# Designing a nanobody against a clostridial CRISPR-associated protein

The site on this CRISPR-associated protein from Clostridia mixes three kinds of chemistry: small polar groups, a hydrophobic patch and several carboxylates, spread over helices and adjoining loops. A binder has to cover the hydrophobic part while compensating the polar groups for the water it displaces. All structures here are models, and every outcome comes from a calculation on the predicted interface, with nothing measured.

Target sequence, possibly a single domain: MRQAFLLFSHQLTKSQQDELENKFKVDKIIYLPSDLQSIWSNVPPELPSIKDYLEEIFCWLKEHSKPNDIVLVQGEFGAVFLTANFCIKEGLVPIYSTTRRDVAETILDDETIQTKRNFIHVRFREFEKWD

Starting nanobody (VHH): QVQLQESGGGLVQAGGSLRLSCAVSGIIFRTLLFYWYRQAPGKQRELVAIIFVSGRTIYADSAKGRFTISRDNTKNTVYLQMDNLKPEDTAVYYCNAADENPQYWGQGTQVTVSS

Predicted complex (target, then binder):
Amino acid sequence: MRQAFLLFSHQLTKSQQDELENKFKVDKIIYLPSDLQSIWSNVPPELPSIKDYLEEIFCWLKEHSKPNDIVLVQGEFGAVFLTANFCIKEGLVPIYSTTRRDVAETILDDETIQTKRNFIHVRFREFEKWD
Amino acid sequence: QVQLQESGGGLVQAGGSLRLSCAVSGIIFRTLLFYWYRQAPGKQRELVAIIFVSGRTIYADSAKGRFTISRDNTKNTVYLQMDNLKPEDTAVYYCNAADENPQYWGQGTQVTVSS
Repeated sequence: MRQAFLLFSHQLTKSQQDELENKFKVDKIIYLPSDLQSIWSNVPPELPSIKDYLEEIFCWLKEHSKPNDIVLVQGEFGAVFLTANFCIKEGLVPIYSTTRRDVAETILDDETIQTKRNFIHVRFREFEKWD
Repeated sequence: QVQLQESGGGLVQAGGSLRLSCAVSGIIFRTLLFYWYRQAPGKQRELVAIIFVSGRTIYADSAKGRFTISRDNTKNTVYLQMDNLKPEDTAVYYCNAADENPQYWGQGTQVTVSS
């Protein structure tokens, strides 16, 4: 049985869920509890260090995960880096969503142009070690 | 409708103390992460303190040793005890709550510390 833990601020689309189940052989998808989700989604940019801020998330992952479990790590850059390193050290498999930027322009009633930037999921990719 | 209402601000002499309150309604209080921020005129807003659901706290360097954030789940209220106040603590203080996605802000309360 392989689990996937979601450190992710969105709901999975059907295609993302299918990718986890079919390509990564995930049997169970686990979202963060609401208090941990709030921590993950709201990393304060003012903190000079976030290791202490994220402590409950790391403890929770250690308590509920098994070696080779998947962790989707998507969010604030520093938190992602720190958490991916934690996952590798614990024998977990950190992954992230790759995206393609899609730009749409809409002409409004007053002839102004509204630019909309969408990020479209392409695939999940494993975080890589240099060596 | 979610509401955060700060109170307890005012004018105080340097070295004095104030206790700010943030009353929360319209949402389940015990599951929220709370922040105190402050903003002086012409300056960027800065983090003062965090209190987690568990009651664990984190303080900005400017607040350590002088300020204490706390929460009371029975009164749905977050507090900021501010001791040994300095003129540089003069600012509007904001209570901020985080749910899974949206953040909620109070209106702010003015703290003025005279020398």

Numbering is sequential along each chain and follows no antibody scheme. At the start, the binder's CDR2 lies against target D35, I39, D52, Y53 and E56, while CDR3 meets target S34, Q37, S38 and N42. Binder Y35 in CDR1 reaches target N42 and P44, and the framework touches target E46 and L47. Every edit is to the binder, and each variant is built on and compared with the baseline, the best design up to that point.

## 1. E100D

E100D, in CDR3, is predicted to be neutral. The glutamate packs against target S34 and Q37, and its backbone hydrogen-bonds to target S38. The shorter aspartate keeps Q37, loses S34 and moves the backbone bond to target S41. With the charge unchanged, these differences appear to matter little, and E100 stays.

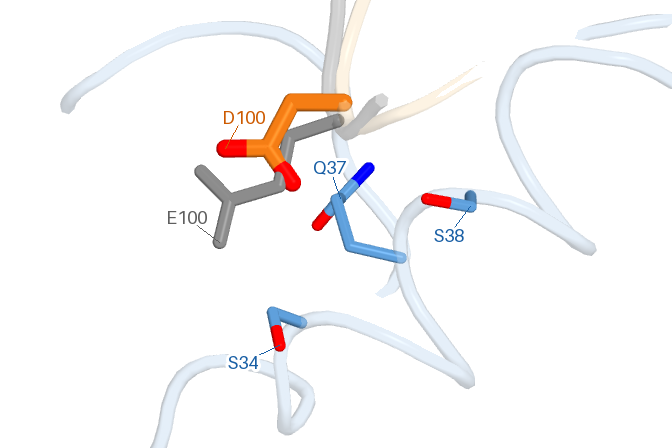
E100D beside target S34, Q37 and S38, with the old side chain in gray, the new one in orange and target residues in blue. In every panel, a dashed line is a polar contact in that particular model; the text goes by what most predictions agree on, which may be fewer bonds.

## 2. L33F/Q103N

L33F/Q103N is strongly disfavored by the calculation. In the baseline, CDR1 residue L33 grazes target S38, I39 and Y53, and CDR3 residue Q103 hydrogen-bonds to target N42. One edit adds bulk and the other shortens an amide, but the variant has no reliable placement on the target, so this result cannot separate their effects.

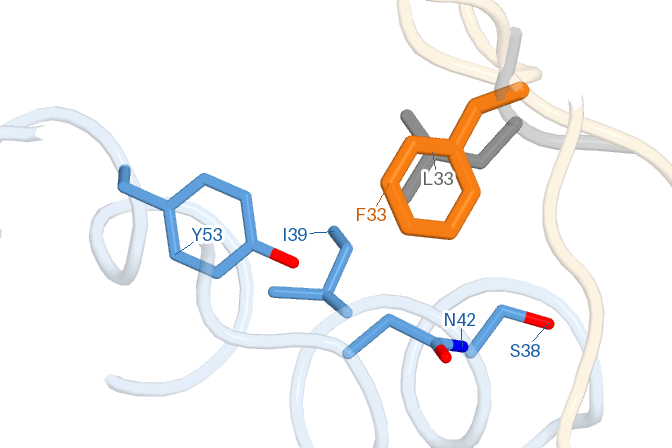
L33F with target S38, I39, N42 and Y53.

## 3. F52H

F52H gives a far poorer predicted binder. The CDR2 phenylalanine rests on target I39 and Y53, whereas the histidine variant cannot be positioned with confidence. A smaller, more polar ring is probably a poor partner for this hydrophobic patch.

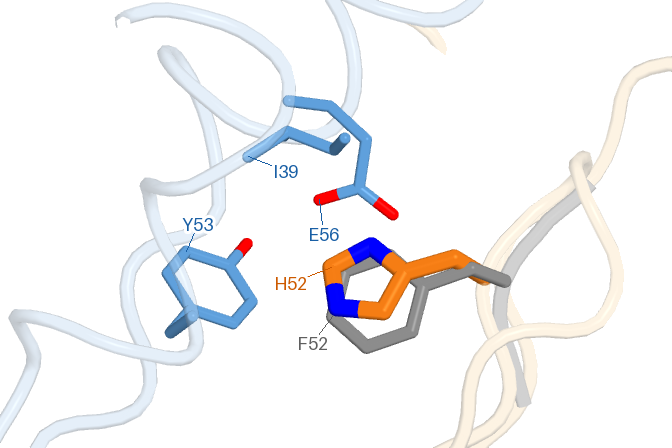
F52H near target I39, Y53 and E56.

## 4. L33F

Alone, L33F is predicted to be severely deleterious. Again no dependable complex emerges, so this edit is enough to account for variant 2, leaving the effect of Q103N unknown. Although leucine only brushes target S38, I39 and Y53, the space beside them may not accept a broad, rigid ring.

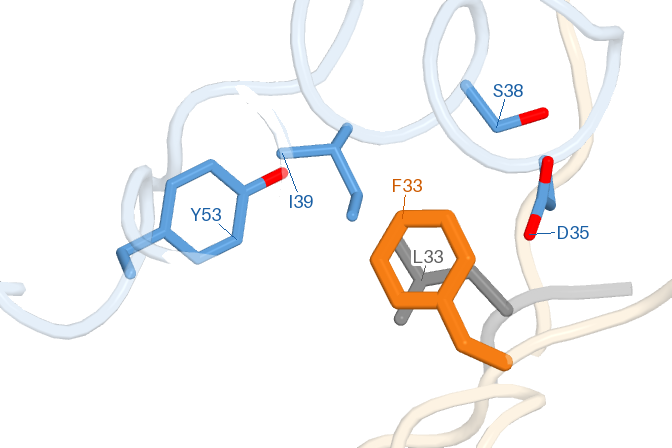
L33F among target D35, S38, I39 and Y53.

## 5. I58L/E100K

The calculation strongly favors I58L/E100K, which becomes the baseline. In CDR2, L58 covers target D52 and Y53 as isoleucine did. K100 retains the glutamate's contacts and adds a backbone hydrogen bond to target N42, while binder D99 loses its own bond to that residue.

Elsewhere, binder Y35 gains a hydrogen bond to target Y53, and binder N101 gains one to the backbone of target S9. Binder R56 gives up its salt bridge with target D52 and settles against target E55. Replacing an acid with a base plausibly suits this acidic site, but neither edit is tested alone.

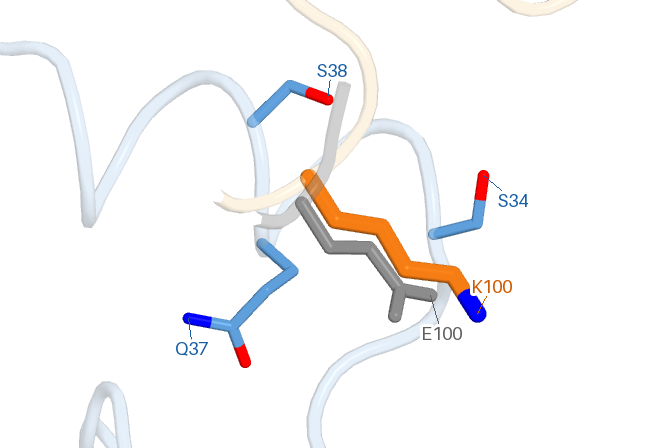
E100K next to target S34, Q37 and S38.

## 6. Q103R

Q103R is a poorer predicted binder and is not kept. Glutamine packs against target N42 and hydrogen-bonds to it, while arginine only bonds to its backbone. Binder L33 also leaves target S38, and the new hydrogen bonds from binder Y35 and N101 disappear. The longer side chain may unsettle the surrounding fit, so extra positive charge does not help everywhere.

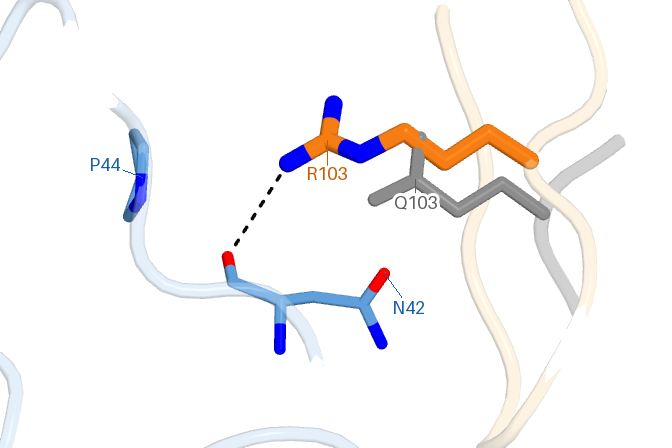
Q103R with target N42 and P44.

## 7. L58I/K100Q

L58I/K100Q is disfavored by the calculation. Both positions keep their target partners, and binder R56 even recovers its salt bridge with target D52, so the contacts do not explain the decline. Either the lysine's charge or the leucine's shape could be responsible.

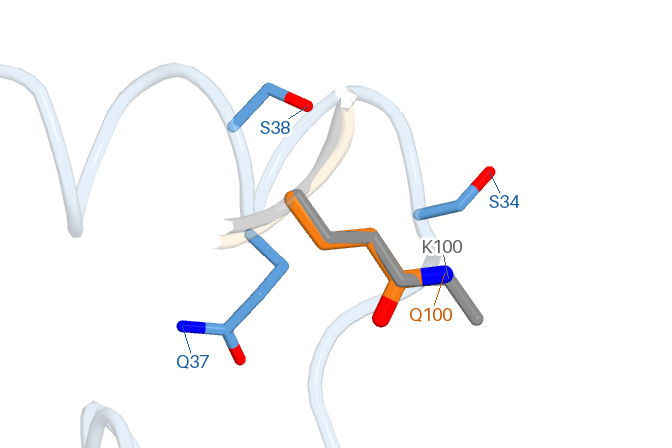
K100Q against target S34, Q37 and S38.

## 8. R56F/K100H/N101S

Together, R56F/K100H/N101S are predicted to be deleterious. R56 forms salt bridges with target E55 and E56 and bonds to the backbone of target D52, whereas phenylalanine merely skims D52 and E56. H100 preserves the lysine's contacts, but S101 loses the asparagine's hydrogen bonds to target S9 and S41. The lost polar interactions are a likely cause, though no single edit can be blamed.

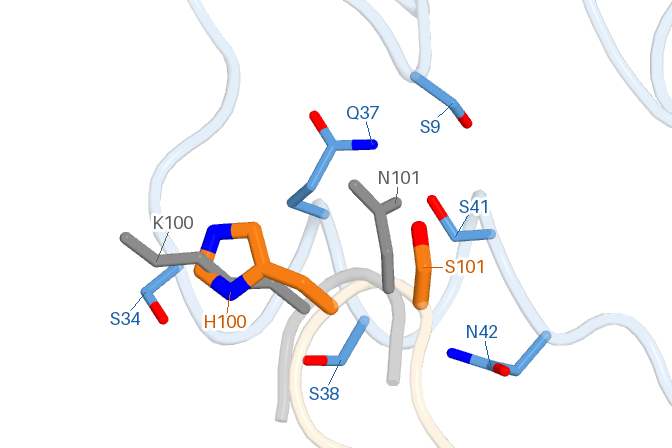
K100H and N101S with target S9, S34, Q37, S38, S41 and N42.

## 9. L33I/R56P/K100H

A much poorer predicted binder results from L33I/R56P/K100H, and its position on the target is uncertain. Isoleucine branches close to the backbone where L33 now packs on target S38 and I39. Proline removes the arginine's polar contacts and constrains CDR2. Since H100 was compatible with a defined complex in variant 8, the other edits are the stronger suspects.

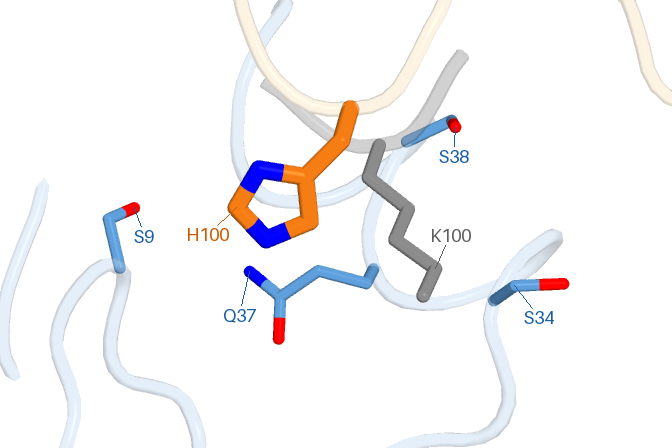
K100H near target S9, S34, Q37 and S38.

## 10. Y35D/F52L/A98G

Y35D/F52L/A98G is heavily disfavored by the calculation, which yields no trustworthy complex. The edits remove the tyrosine linking target N42, P44 and Y53, the ring covering target I39 and Y53, and the CDR3 methyl group against target N42. Any of these losses could matter, as could the added acid.

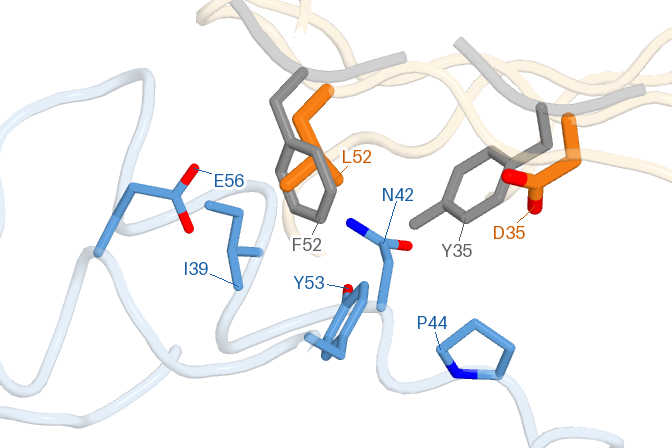
F52L and Y35D with target I39, N42, P44, Y53 and E56.

## 11. R56N

R56N is predicted to be neutral, so arginine stays. Asparagine replaces the salt bridges and backbone contact with a hydrogen bond to target E56. Binder L58 gains packing on target L47, while binder N101 loses its bond to target S9, among other small shifts. The salt bridges thus seem dispensable, perhaps because exposed charges are already well satisfied by water.

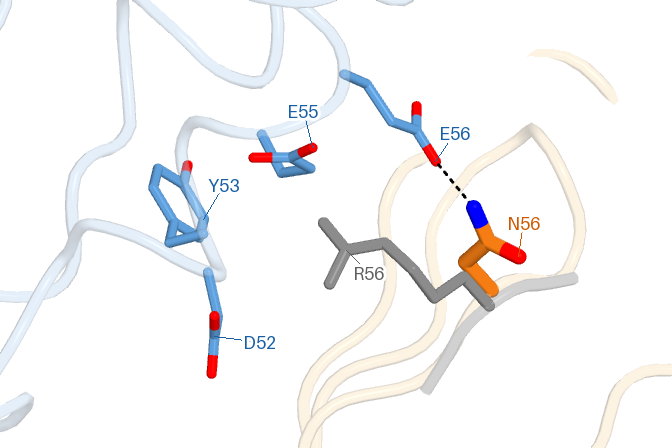
R56N facing target D52, Y53, E55 and E56.

## 12. R30S/T31I

The CDR1 pair R30S/T31I makes a poorer predicted binder. Neither original residue holds a steady target contact, and of the replacements only I31 brushes target S38. However, binder L33 loses target I39, and binder Y35 loses its hydrogen bond to target Y53. The effect may be indirect, through loop shape or the loss of positive charge.

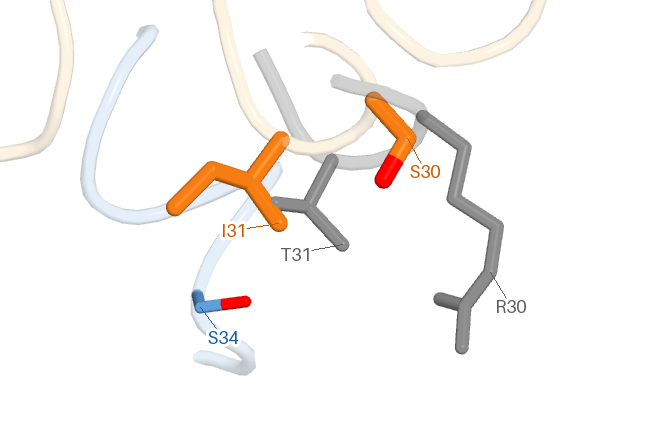
T31I and R30S, shown with target S34.

## 13. R56Q/K100Y

R56Q/K100Y is predicted to be highly deleterious. Q56 packs on target E56 without the arginine's polar bonds. Y100 keeps target Q37 and bonds to the backbone of target S9, but gives up the backbone bonds to target S38 and N42. Binder N101 loses its hydrogen bonds too, and binder Y35 loses its bond to target Y53. Given the tolerance for R56N, a disturbed CDR3 is the likelier cause, although Q56 may contribute.

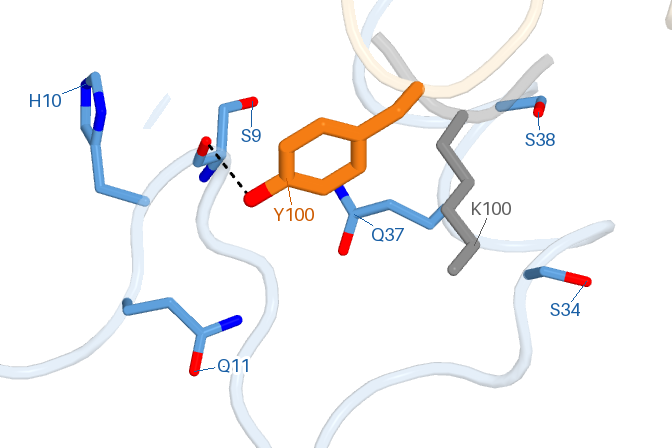
K100Y among target S9, H10, Q11, S34, Q37 and S38.

## 14. Y35L/K100Y/N101S

The calculation strongly disfavors Y35L/K100Y/N101S. Leucine cannot make the tyrosine's hydrogen bonds to target N42 and Y53, and only grazes target P44. Y100 retains target Q37 and N42 but loses S34 and S38, and S101 makes no lasting contact. Binder L33 also slips from target S38 and I39 toward Y53. The damage appears to be spread across CDR1 and CDR3.

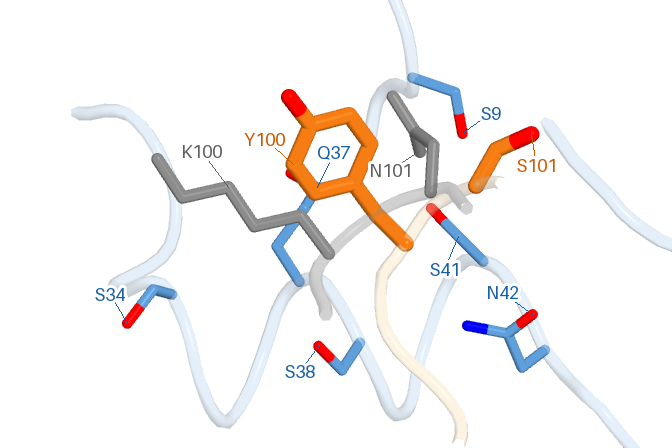
K100Y and N101S beside target S9, S34, Q37, S38, S41 and N42.

## 15. D99Y

D99Y is predicted to be beneficial and joins the baseline. This CDR3 aspartate makes only glancing contact with target S38, whereas tyrosine packs on target S34. The gain may come from removing a carboxylate near an acidic surface, or from a longer side chain that reaches the helix.

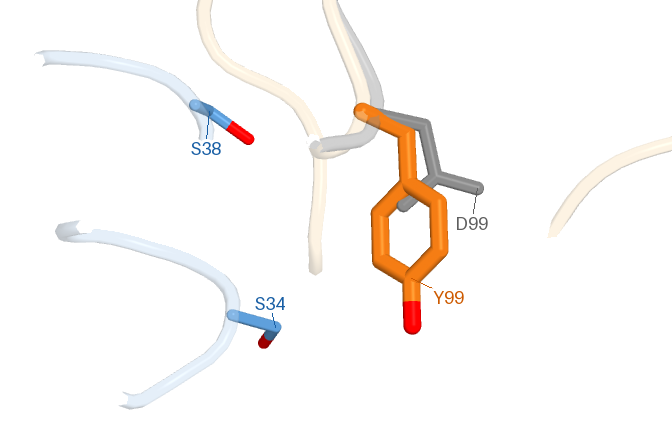
D99Y with target S34 and S38.

## 16. T31K/L33M/P102D

T31K/L33M/P102D is a better predicted binder, and all three edits carry forward. M33 keeps the leucine's packing on target S38 and I39 and extends it to target Y53. Like the threonine, K31 has no steady contact, and D102 just touches target N42, which the proline did not. A flexible, unbranched methionine may fit where phenylalanine could not, but its contribution is not isolated.

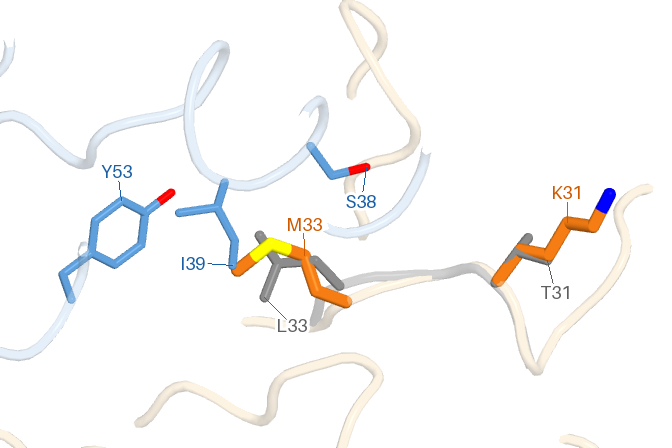
L33M and T31K with target S38, I39 and Y53.

## 17. Y99R

Y99R is predicted to make little difference, and tyrosine is retained. Arginine trades the packing on target S34 for light contact with target S34 and S38. This suggests that replacing the aspartate matters more than having an aromatic ring here.

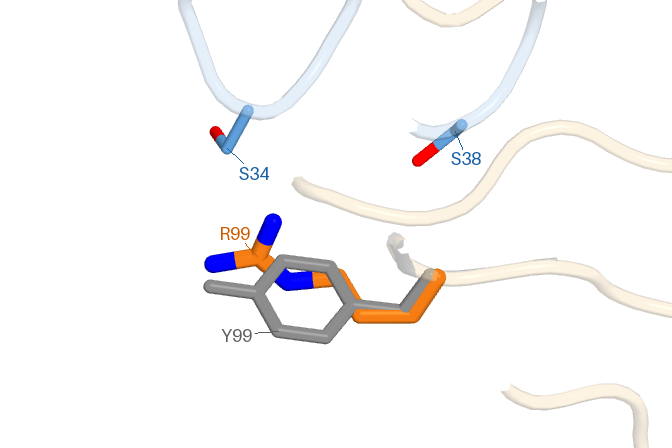
Y99R near target S34 and S38.

## The resulting design

The best design overall is variant 16, carrying T31K/L33M/I58L/D99Y/E100K/P102D. It is a far better predicted binder than the starting nanobody, and its interface is modelled with confidence.

Final sequence: QVQLQESGGGLVQAGGSLRLSCAVSGIIFRKLMFYWYRQAPGKQRELVAIIFVSGRTLYADSAKGRFTISRDNTKNTVYLQMDNLKPEDTAVYYCNAAYKNDQYWGQGTQVTVSS

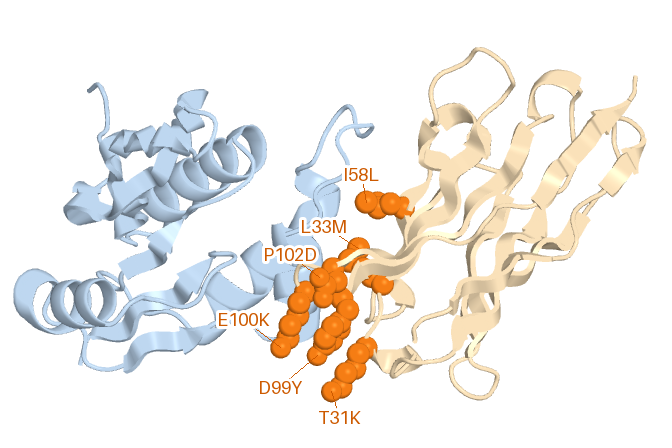
The whole final complex, with the target in pale blue, the binder in pale orange and side chains that differ from the start as orange spheres.

## What this target wants

The predictions favor hydrophobic cover of target I39 and Y53, supplied by binder M33 and F52, with I50 and L58 also against Y53. They favor keeping phenylalanine at 52 and using a flexible aliphatic chain at 33, and they disfavor F52H and L33F. Binder Y35 links target N42, P44 and Y53 through its ring and hydroxyl. Both variants that replace it fare badly, though each carries other edits.

Along target S34 to N42, the favored CDR3 has tyrosine or arginine in place of aspartate at 99, and lysine at 100, which arrived together with L58. The amides of binder N101 and Q103 provide hydrogen bonds to target S9, S41 and N42. The calculations argue against Q103R and against the combinations containing K100Y or N101S.

At target E55 and E56, binder position 56 does about equally well with arginine or asparagine, so a hydrogen-bond donor of suitable reach may suffice. Overall, the predictions favor preserving the hydrophobic fit and the CDR3 hydrogen bonds over simply adding positive charge.